Substitutions in a minibinder against a cupin type-2 domain-containing protein

Target, a cupin type-2 domain-containing protein: MATTARASVQHEDEQVRVTRWDFEPGARTGRHAHEYAYVVVPVVDGRISAIAPDGSVTESHLRAGESYARPAGAEHDVVNGGSSWLAFVEIELKGAPATATTPTPAPVPPGP

Starting binder: MTEEEILEALSPEDREIYEGMSDAQKDAYIALRRLSPGNPALDRLFIEMLGRLSPETARAIFRVLMEVLEERR

Backbone model:
């Protein structure tokens, strides 16, 4: 049975939103779009699958100590494809929208 | 990786920007760098990002990142 990933906002102000995401195996964010550019800081090593709206799947390996940045605008459902608990911190940067498109705000911050 | 090693890896231009940052911004940068691969483009992005943040925001990011570092052992 699939479960929903848990988002816990660690800090939010006018400049940033910092969210910790925790995933049991198979948990997923649900389909969402990234309103802001963001930095992902993995807490542990793990494997995610990002499912695009057209159904295509991109698998990525997260590694603790290998943070990365992404532009705004991605739309996907992110799934823990591994067999262990997965977590990362996401830092959204409110000062620099990367696209002309404004996505509908999500009730919780999007994942990677 | 030590703070000294992180700073020695910065280009002269990036090092000058770092030295002009507030203590809170510097702390957040070092913590983020310890959680990141070292390369010049990412270093520049982090320095520019953190250099725009208020001290209060930088401290908040620092605390969250230190918690992550502690979780890694």
């Amino acid at each position: 049975m699939a479960t929903t990933a848990r988002a816990s906002v660690q800090h939010e102000d006018e400049q940033v939103r910092v969210t910790r995401w925790d995933f049991e195996p198979g948990a997923r964010t649900g389909r969402h779009a990234h309103e802001y550019a963001y930095v992902v800081v993995p807490v542990v090593d793990g494997r995610i699958s990002a499912i695009a709206p057209d159904g295509s799947v991109t698998e990525s390996h997260l590694r603790a100590g290998e943070s990365y940045a992404r532009p705004a605008g991605a739309e996907h459902d992110v799934v823990n494809g591994g067999s262990s608990w997965l977590a990362f911190v996401e830092i959204e940067l409110k000062g620099a929208p990367a696209t002309a498109t404004t996505p509908t705000p999500a009730p919780v911050p999007p994942g990677p | 990786m030590t703070e000294e090693e992180i700073l020695e890896a910065l280009s002269p231009e990036d090092r000058e920007i770092y030295e002009g940052m507030s203590d809170a911004q510097k702390d957040a940068y070092i913590a983020l760098r310890r959680l990141s691969p070292g390369n010049p483009a990412l270093d520049r992005l982090f320095i520019e990002m953190l250099g725009r943040l208020s001290p209060e925001t930088a401290r908040a990011i620092f605390r969250v990142l230190m918690e992550v570092l502690e979780e890694r052992r």

All structures and outcomes here are computed predictions, and none has been tested experimentally.

1. Binder mutant p.Leu35Glu/p.Thr57Ile/p.Arg72Glu is expected to hurt greatly relative to the starting design, which remains the baseline. Originally, binder Leu35 lies against target Val41, binder Thr57 hydrogen-bonds to target Asp13 and Gln15, and binder Arg72 rests on target Ala64. The mutant cannot be placed reliably on the target. Putting a charge beside valine and removing the threonine hydroxyl are both plausible costs.

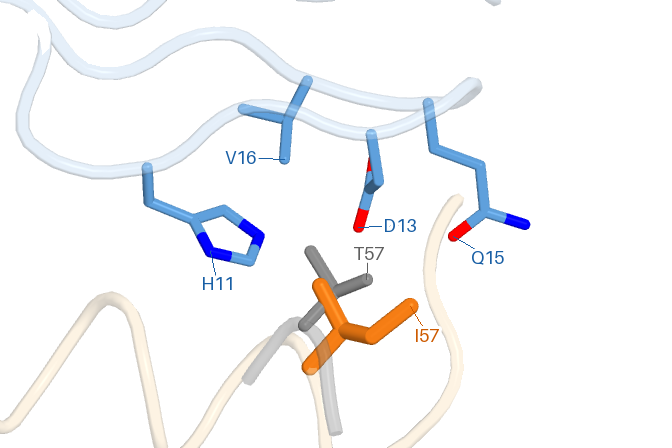
Binder substitution p.Thr57Ile, with the old side chain in gray, the new one in orange, and target His11, Asp13, Gln15 and Val16 in blue. Throughout, dashed lines are the polar contacts of just the one model drawn; some don't hold up in repeat predictions, and the text doesn't count them.

2. For p.Leu32Met/p.Leu53Ser/p.Ala60Gln, little change is expected, and the baseline stands. Binder position 32 stays peripheral, Ser53 loses most of the leucine's contact with target Gln15, and binder Gln60 still meets target His11. New contacts from binder Leu42 to target Tyr68 and binder Arg63 to the target Gln10 backbone may offset the losses, which include binder Ile61 leaving target Ile91.

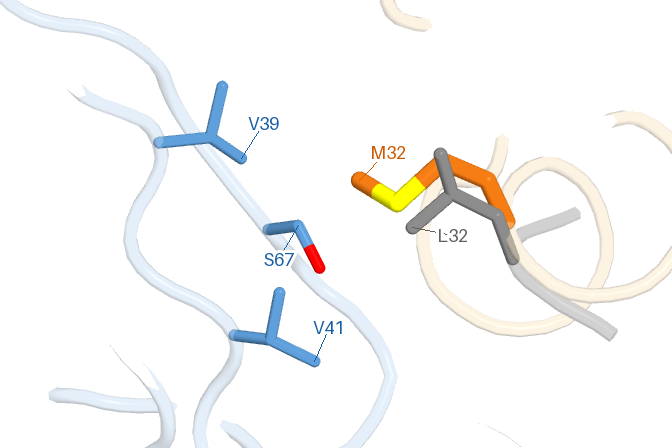
Binder p.Leu32Met with target Val39, Val41 and Ser67.

3. Mutant p.Ser36Arg/p.Leu45Phe is expected to help and becomes the baseline. Where binder Leu45 only grazed target Ala69, the phenylalanine reaches target Val39, Ala69 and Thr102, suggesting that a larger ring suits this mostly nonpolar patch. Binder Arg36 leans on target Glu66, replacing the serine's backbone hydrogen bond to target Gly65, while binder Leu35 shifts from target Val41 and Ser67 to Gly65. The gain cannot be assigned to either substitution alone.

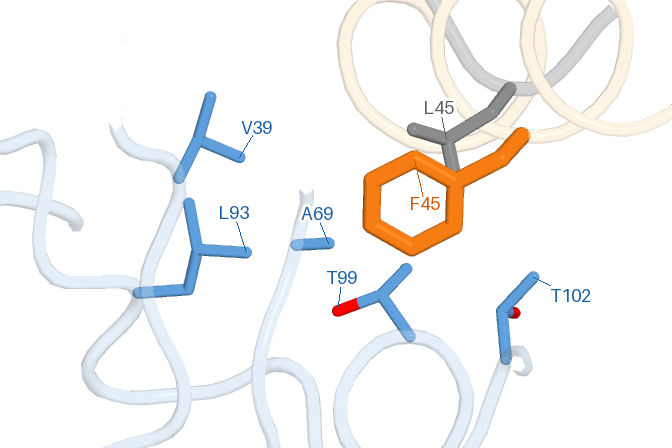
Binder p.Leu45Phe with target Val39, Ala69, Leu93, Thr99 and Thr102.

4. The pair p.Leu35Ala/p.Ala41His is expected to hurt severely and is dropped. Binder position 35 touches target Gly65 before and after, and binder position 41 has no stable partner in either form. Alanine offers less nonpolar surface than leucine, but the contacts do not explain so large a decline.

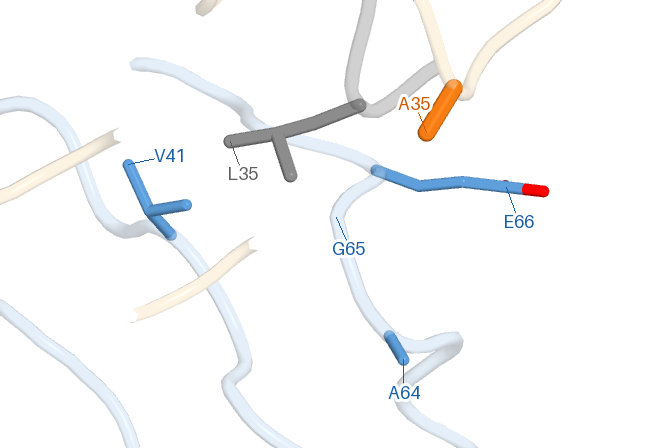
Binder p.Leu35Ala with target Val41, Ala64, Gly65 and Glu66.

5. Introducing p.Phe45Ser/p.Phe46Val is expected to hurt greatly, so both phenylalanines stay. In the baseline, binder Phe45 covers target Val39, Ala69 and Thr102, and binder Phe46 meets target Val39 and Ser67. Their replacements only brush target Ala69 and Val39, respectively, and are probably too short to cover this surface.

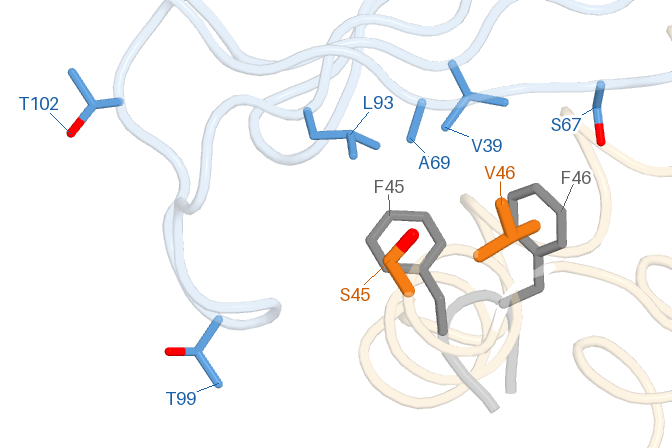
Binder p.Phe45Ser/p.Phe46Val with target Val39, Ser67, Ala69, Leu93 and Thr102.

6. Together, p.Arg36Ser/p.Ala41His/p.Arg72Gln are expected to help, and all three enter the baseline. Binder Gln72 trades the arginine's contact with target Ala64 for hydrogen bonds to the backbone of target Pro42 and Val43, a role well suited to an amide. Restored binder Ser36 bonds to the target Gly65 backbone again, and binder Leu35 regains target Val41 and pairs with the backbone of target Glu66 and Ser67. Binder His41 only skims target Pro103. The individual contributions are unresolved, but tolerance of histidine here suggests that binder Ala35 was the liability in mutant 4.

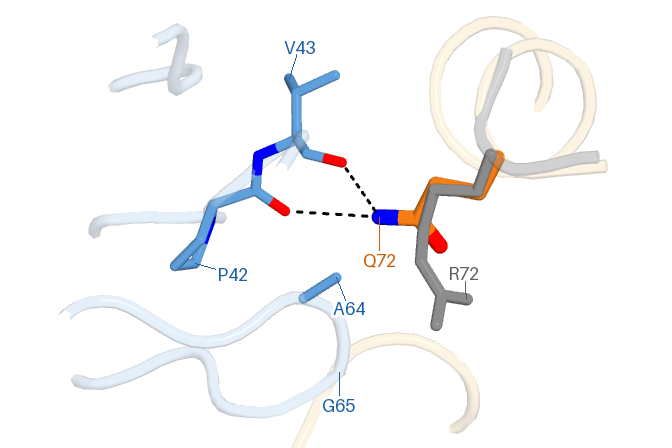
Binder p.Arg72Gln with target Pro42, Val43, Ala64 and Gly65.

7. Mutant p.Leu35Asn/p.Phe45Leu is expected to hurt badly against this new baseline and is not kept. Binder Asn35 preserves the leucine's contacts but sets a polar amide against target Val41. Binder Leu45 loses the ring's reach to target Leu93 and Thr102 and scarcely meets target Ala69. Either change could weaken nonpolar packing.

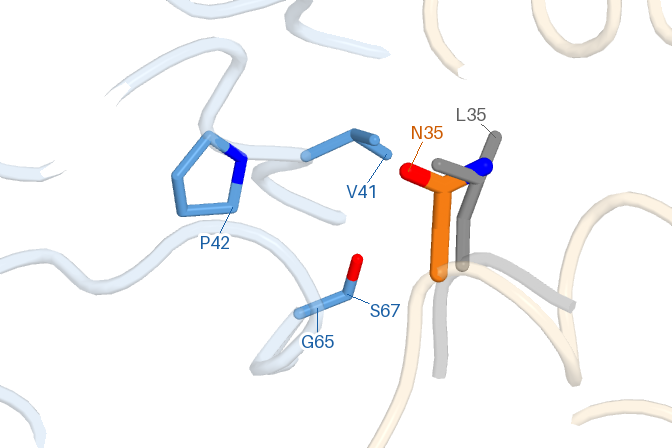
Binder p.Leu35Asn with target Val41, Pro42, Gly65 and Ser67.

8. Combining p.Leu35Asn/p.Gln72Arg is expected to hurt greatly, leaving the baseline unchanged. Binder Asn35 still meets target Val41 and Ser67 but loses the backbone bond to target Glu66. Binder Arg72 returns to target Ala64, giving up the bonds to target Pro42 and Val43. Both sites lose hydrogen bonds, so both may contribute.

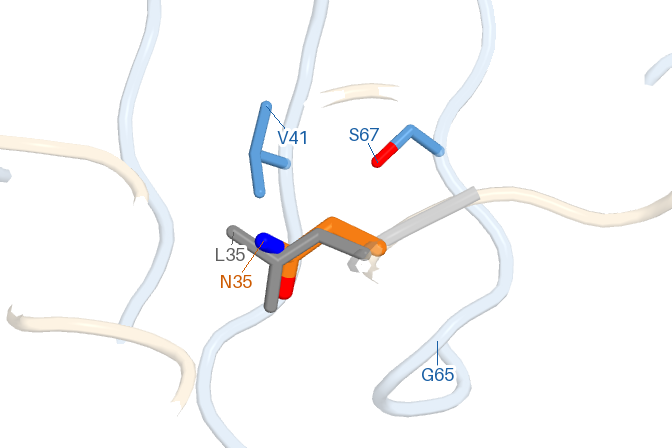
Binder p.Leu35Asn with target Val41, Gly65 and Ser67.

9. The set p.Leu32Met/p.Leu35Ala/p.Glu56Lys is discarded, as it is expected to hurt severely. Binder Met32 settles on target Val41, while binder Ala35 keeps only glancing contacts and none of the leucine's backbone bonds. The adjoining binder loop shifts, with Gly38 replacing Ser36 as the partner of target Gly65. Binder Lys56 just reaches target Asp13, whereas the glutamate had no stable partner. The new contacts apparently cannot replace the original backbone pairing.

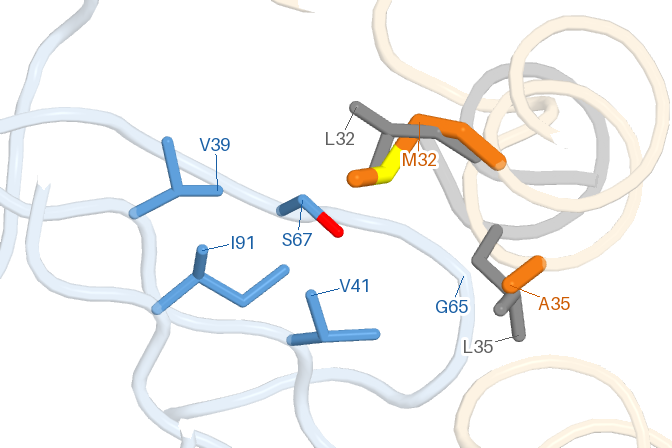
Binder p.Leu32Met/p.Leu35Ala with target Val39, Val41, Gly65, Ser67 and Ile91.

10. Mutant p.Leu35Phe/p.Arg63Val is expected to hurt greatly, and the baseline holds. Binder Phe35 retains the leucine's packing and backbone bonds, while binder Val63 loses only faint contacts with target Gln10 and His11. Farther away, binder Glu71 leaves target Val43 and binder Gln72 loses its bond to target Pro42. The ring may fit less well than leucine, but the contacts offer no clear cause.

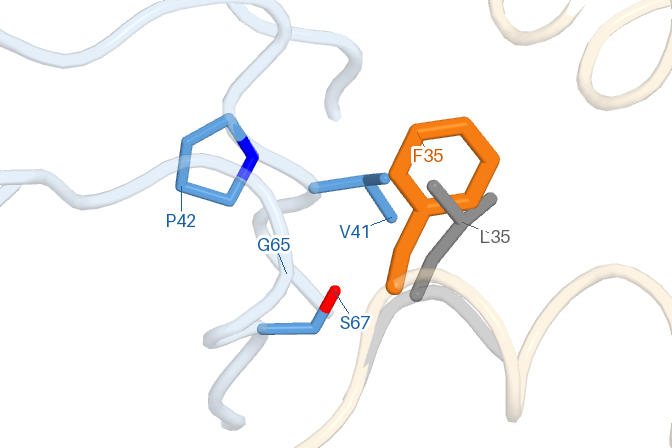
Binder p.Leu35Phe with target Val41, Pro42, Gly65 and Ser67.

11. Substitutions p.Leu35Asp/p.Ala60Leu are expected to hurt sharply and are not adopted. No reliable binding arrangement emerges, so the new contacts are unknown. In the baseline geometry, binder Asp35 would bring a charge against target Val41, and binder Leu60 would add bulk where alanine meets target His11. Either could be unfavorable.

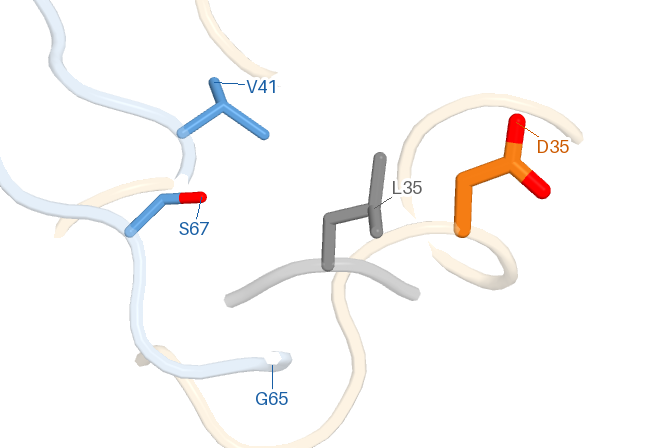
Binder p.Leu35Asp, with the mutant overlaid on the baseline pose, alongside target Val41, Gly65 and Ser67.

12. With p.Ser36Ile/p.Met49Asn/p.Glu67Ala, the changes are expected to hurt greatly, and none is carried forward. Binder Ile36 contacts target Ser67 in place of the backbone bond to target Gly65. Binder Met49 spanned target Val39 and Leu93, but the shorter, polar asparagine reaches only the latter, probably a poorer match. Binder Ala67 gives up a marginal contact with target Gln10.

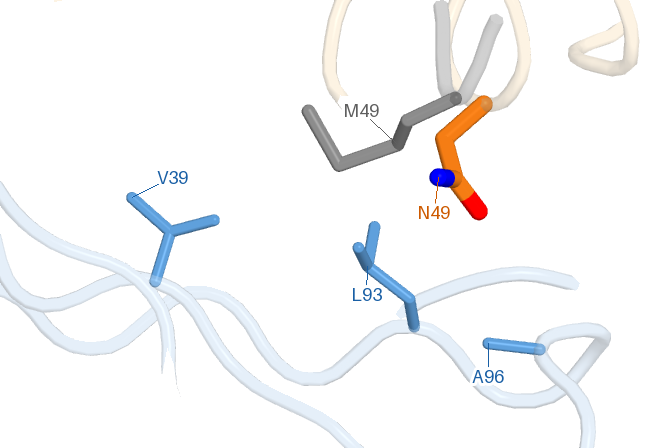
Binder p.Met49Asn with target Val39, Leu93 and Ala96.

13. Mutant p.Leu35Phe/p.Leu42Phe is expected to hurt severely and is set aside. Binder Phe42 turns a marginal position into a broad contact with target Tyr68, Ala69, Pro103 and Pro105. Binder Phe35, however, moves from target Val41 to Gly65 and loses its backbone bonds to target Glu66 and Ser67. The added packing seems unable to compensate.

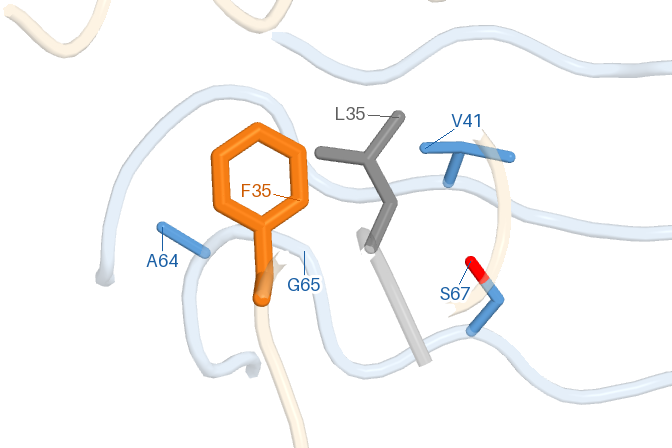
Binder p.Leu35Phe with target Val41, Ala64, Gly65 and Ser67.

14. Making p.Leu53Phe/p.Val64Ile/p.Glu71Gly is expected to hurt greatly, so the baseline is retained. Binder Phe53 extends beyond target Gln15 to Val16 and Leu93, while binder Ile64 keeps target Gln10 and Val18 but loses Val89. Binder Gly71 removes both the salt bridge to target Arg20 and the packing against target Val43. That loss, along with glycine's tendency to loosen helices, may outweigh the new contacts.

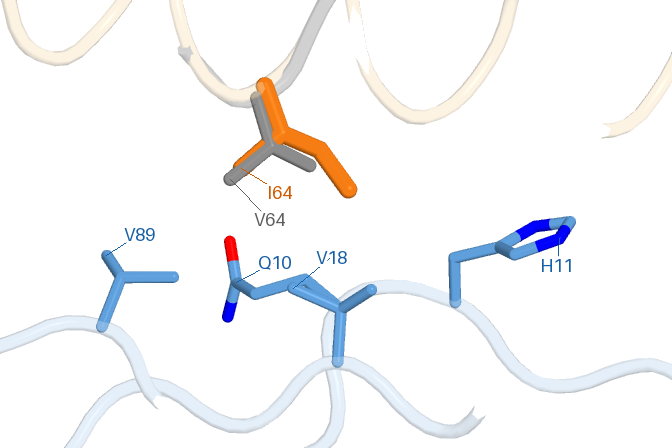
Binder p.Val64Ile with target Gln10, His11, Val18 and Val89.

15. The combination p.Leu35His/p.Arg63Ser/p.Gln72Ile is expected to hurt badly and is not kept. Binder His35 rests on target Gly65 without the leucine's backbone bonds or its contact with target Val41. Binder Ser63 loses slight contacts with target Gln10 and His11. Binder Ile72, lacking an amide, meets target Ala64 instead of bonding to target Pro42 and Val43. The lost hydrogen bonds plausibly contribute.

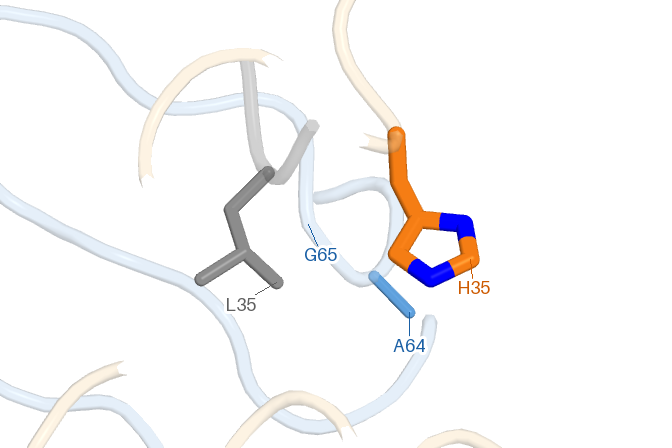
Binder p.Leu35His, with the baseline binder overlaid on the mutant pose, alongside target Ala64 and Gly65.

16. Mutant p.Ser36Asp/p.Val64Ala is expected to hurt greatly, and the baseline stays. Binder Asp36 loses the backbone bond to target Gly65 and sits near the like charge of target Glu66, while binder Leu35 loses target Val41 and its backbone pairing. Binder Ala64 leaves target Val89 and hardly reaches target Gln10 and Val18. Repulsion and reduced packing may both be responsible.

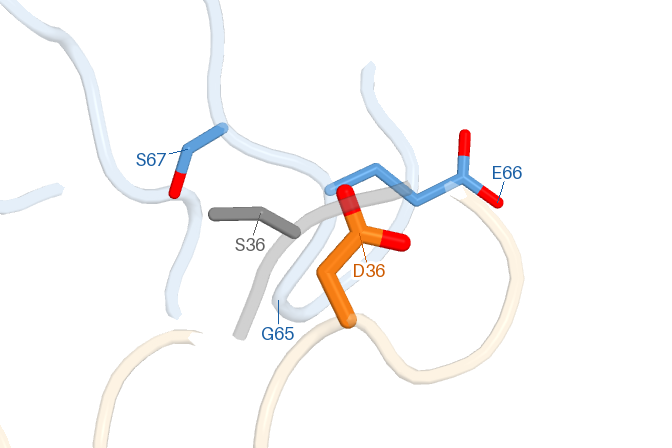
Binder p.Ser36Asp with target Gly65, Glu66 and Ser67.

The best design is mutant 6, which differs from the start by p.Ala41His/p.Leu45Phe/p.Arg72Gln. Together these substitutions are expected to help greatly.

Final binder: MTEEEILEALSPEDREIYEGMSDAQKDAYIALRRLSPGNPHLDRFFIEMLGRLSPETARAIFRVLMEVLEEQR

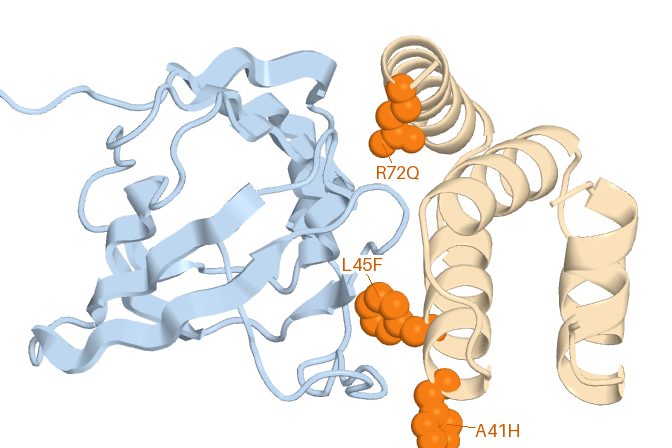
The final complex, with the target in pale blue, the binder in pale orange, and side chains that differ from the start as orange spheres.

The predictions favor a binder that covers the target's nonpolar strand residues and hydrogen-bonds to the neighboring backbone. Binder Leu35 does both, lying on target Val41 and pairing with target Glu66 and Ser67, while the small binder Ser36 pairs with target Gly65. Large nonpolar side chains at binder Phe45, Phe46 and Met49 cover target Val39, Ala69 and Leu93. Aliphatic binder Ile61, Val64, Leu65 and Val68 extend that coverage to target Val16, Val18, Val41, Val43, Val89 and Ile91. Polar contacts complete the interface: the binder Thr57 hydroxyl by target Asp13 and Gln15, the binder Glu71 carboxylate by target Arg20, and the binder Gln72 amide by the backbone of target Pro42 and Val43.

The predictions disfavor every mutant that replaces binder Leu35, whether with a smaller, polar, charged or aromatic residue. They also argue against shrinking binder positions 45, 46, 49 or 64, placing an acid beside target Glu66, or removing the salt bridge to target Arg20. Because substitutions were always combined, these position-by-position preferences remain inferences.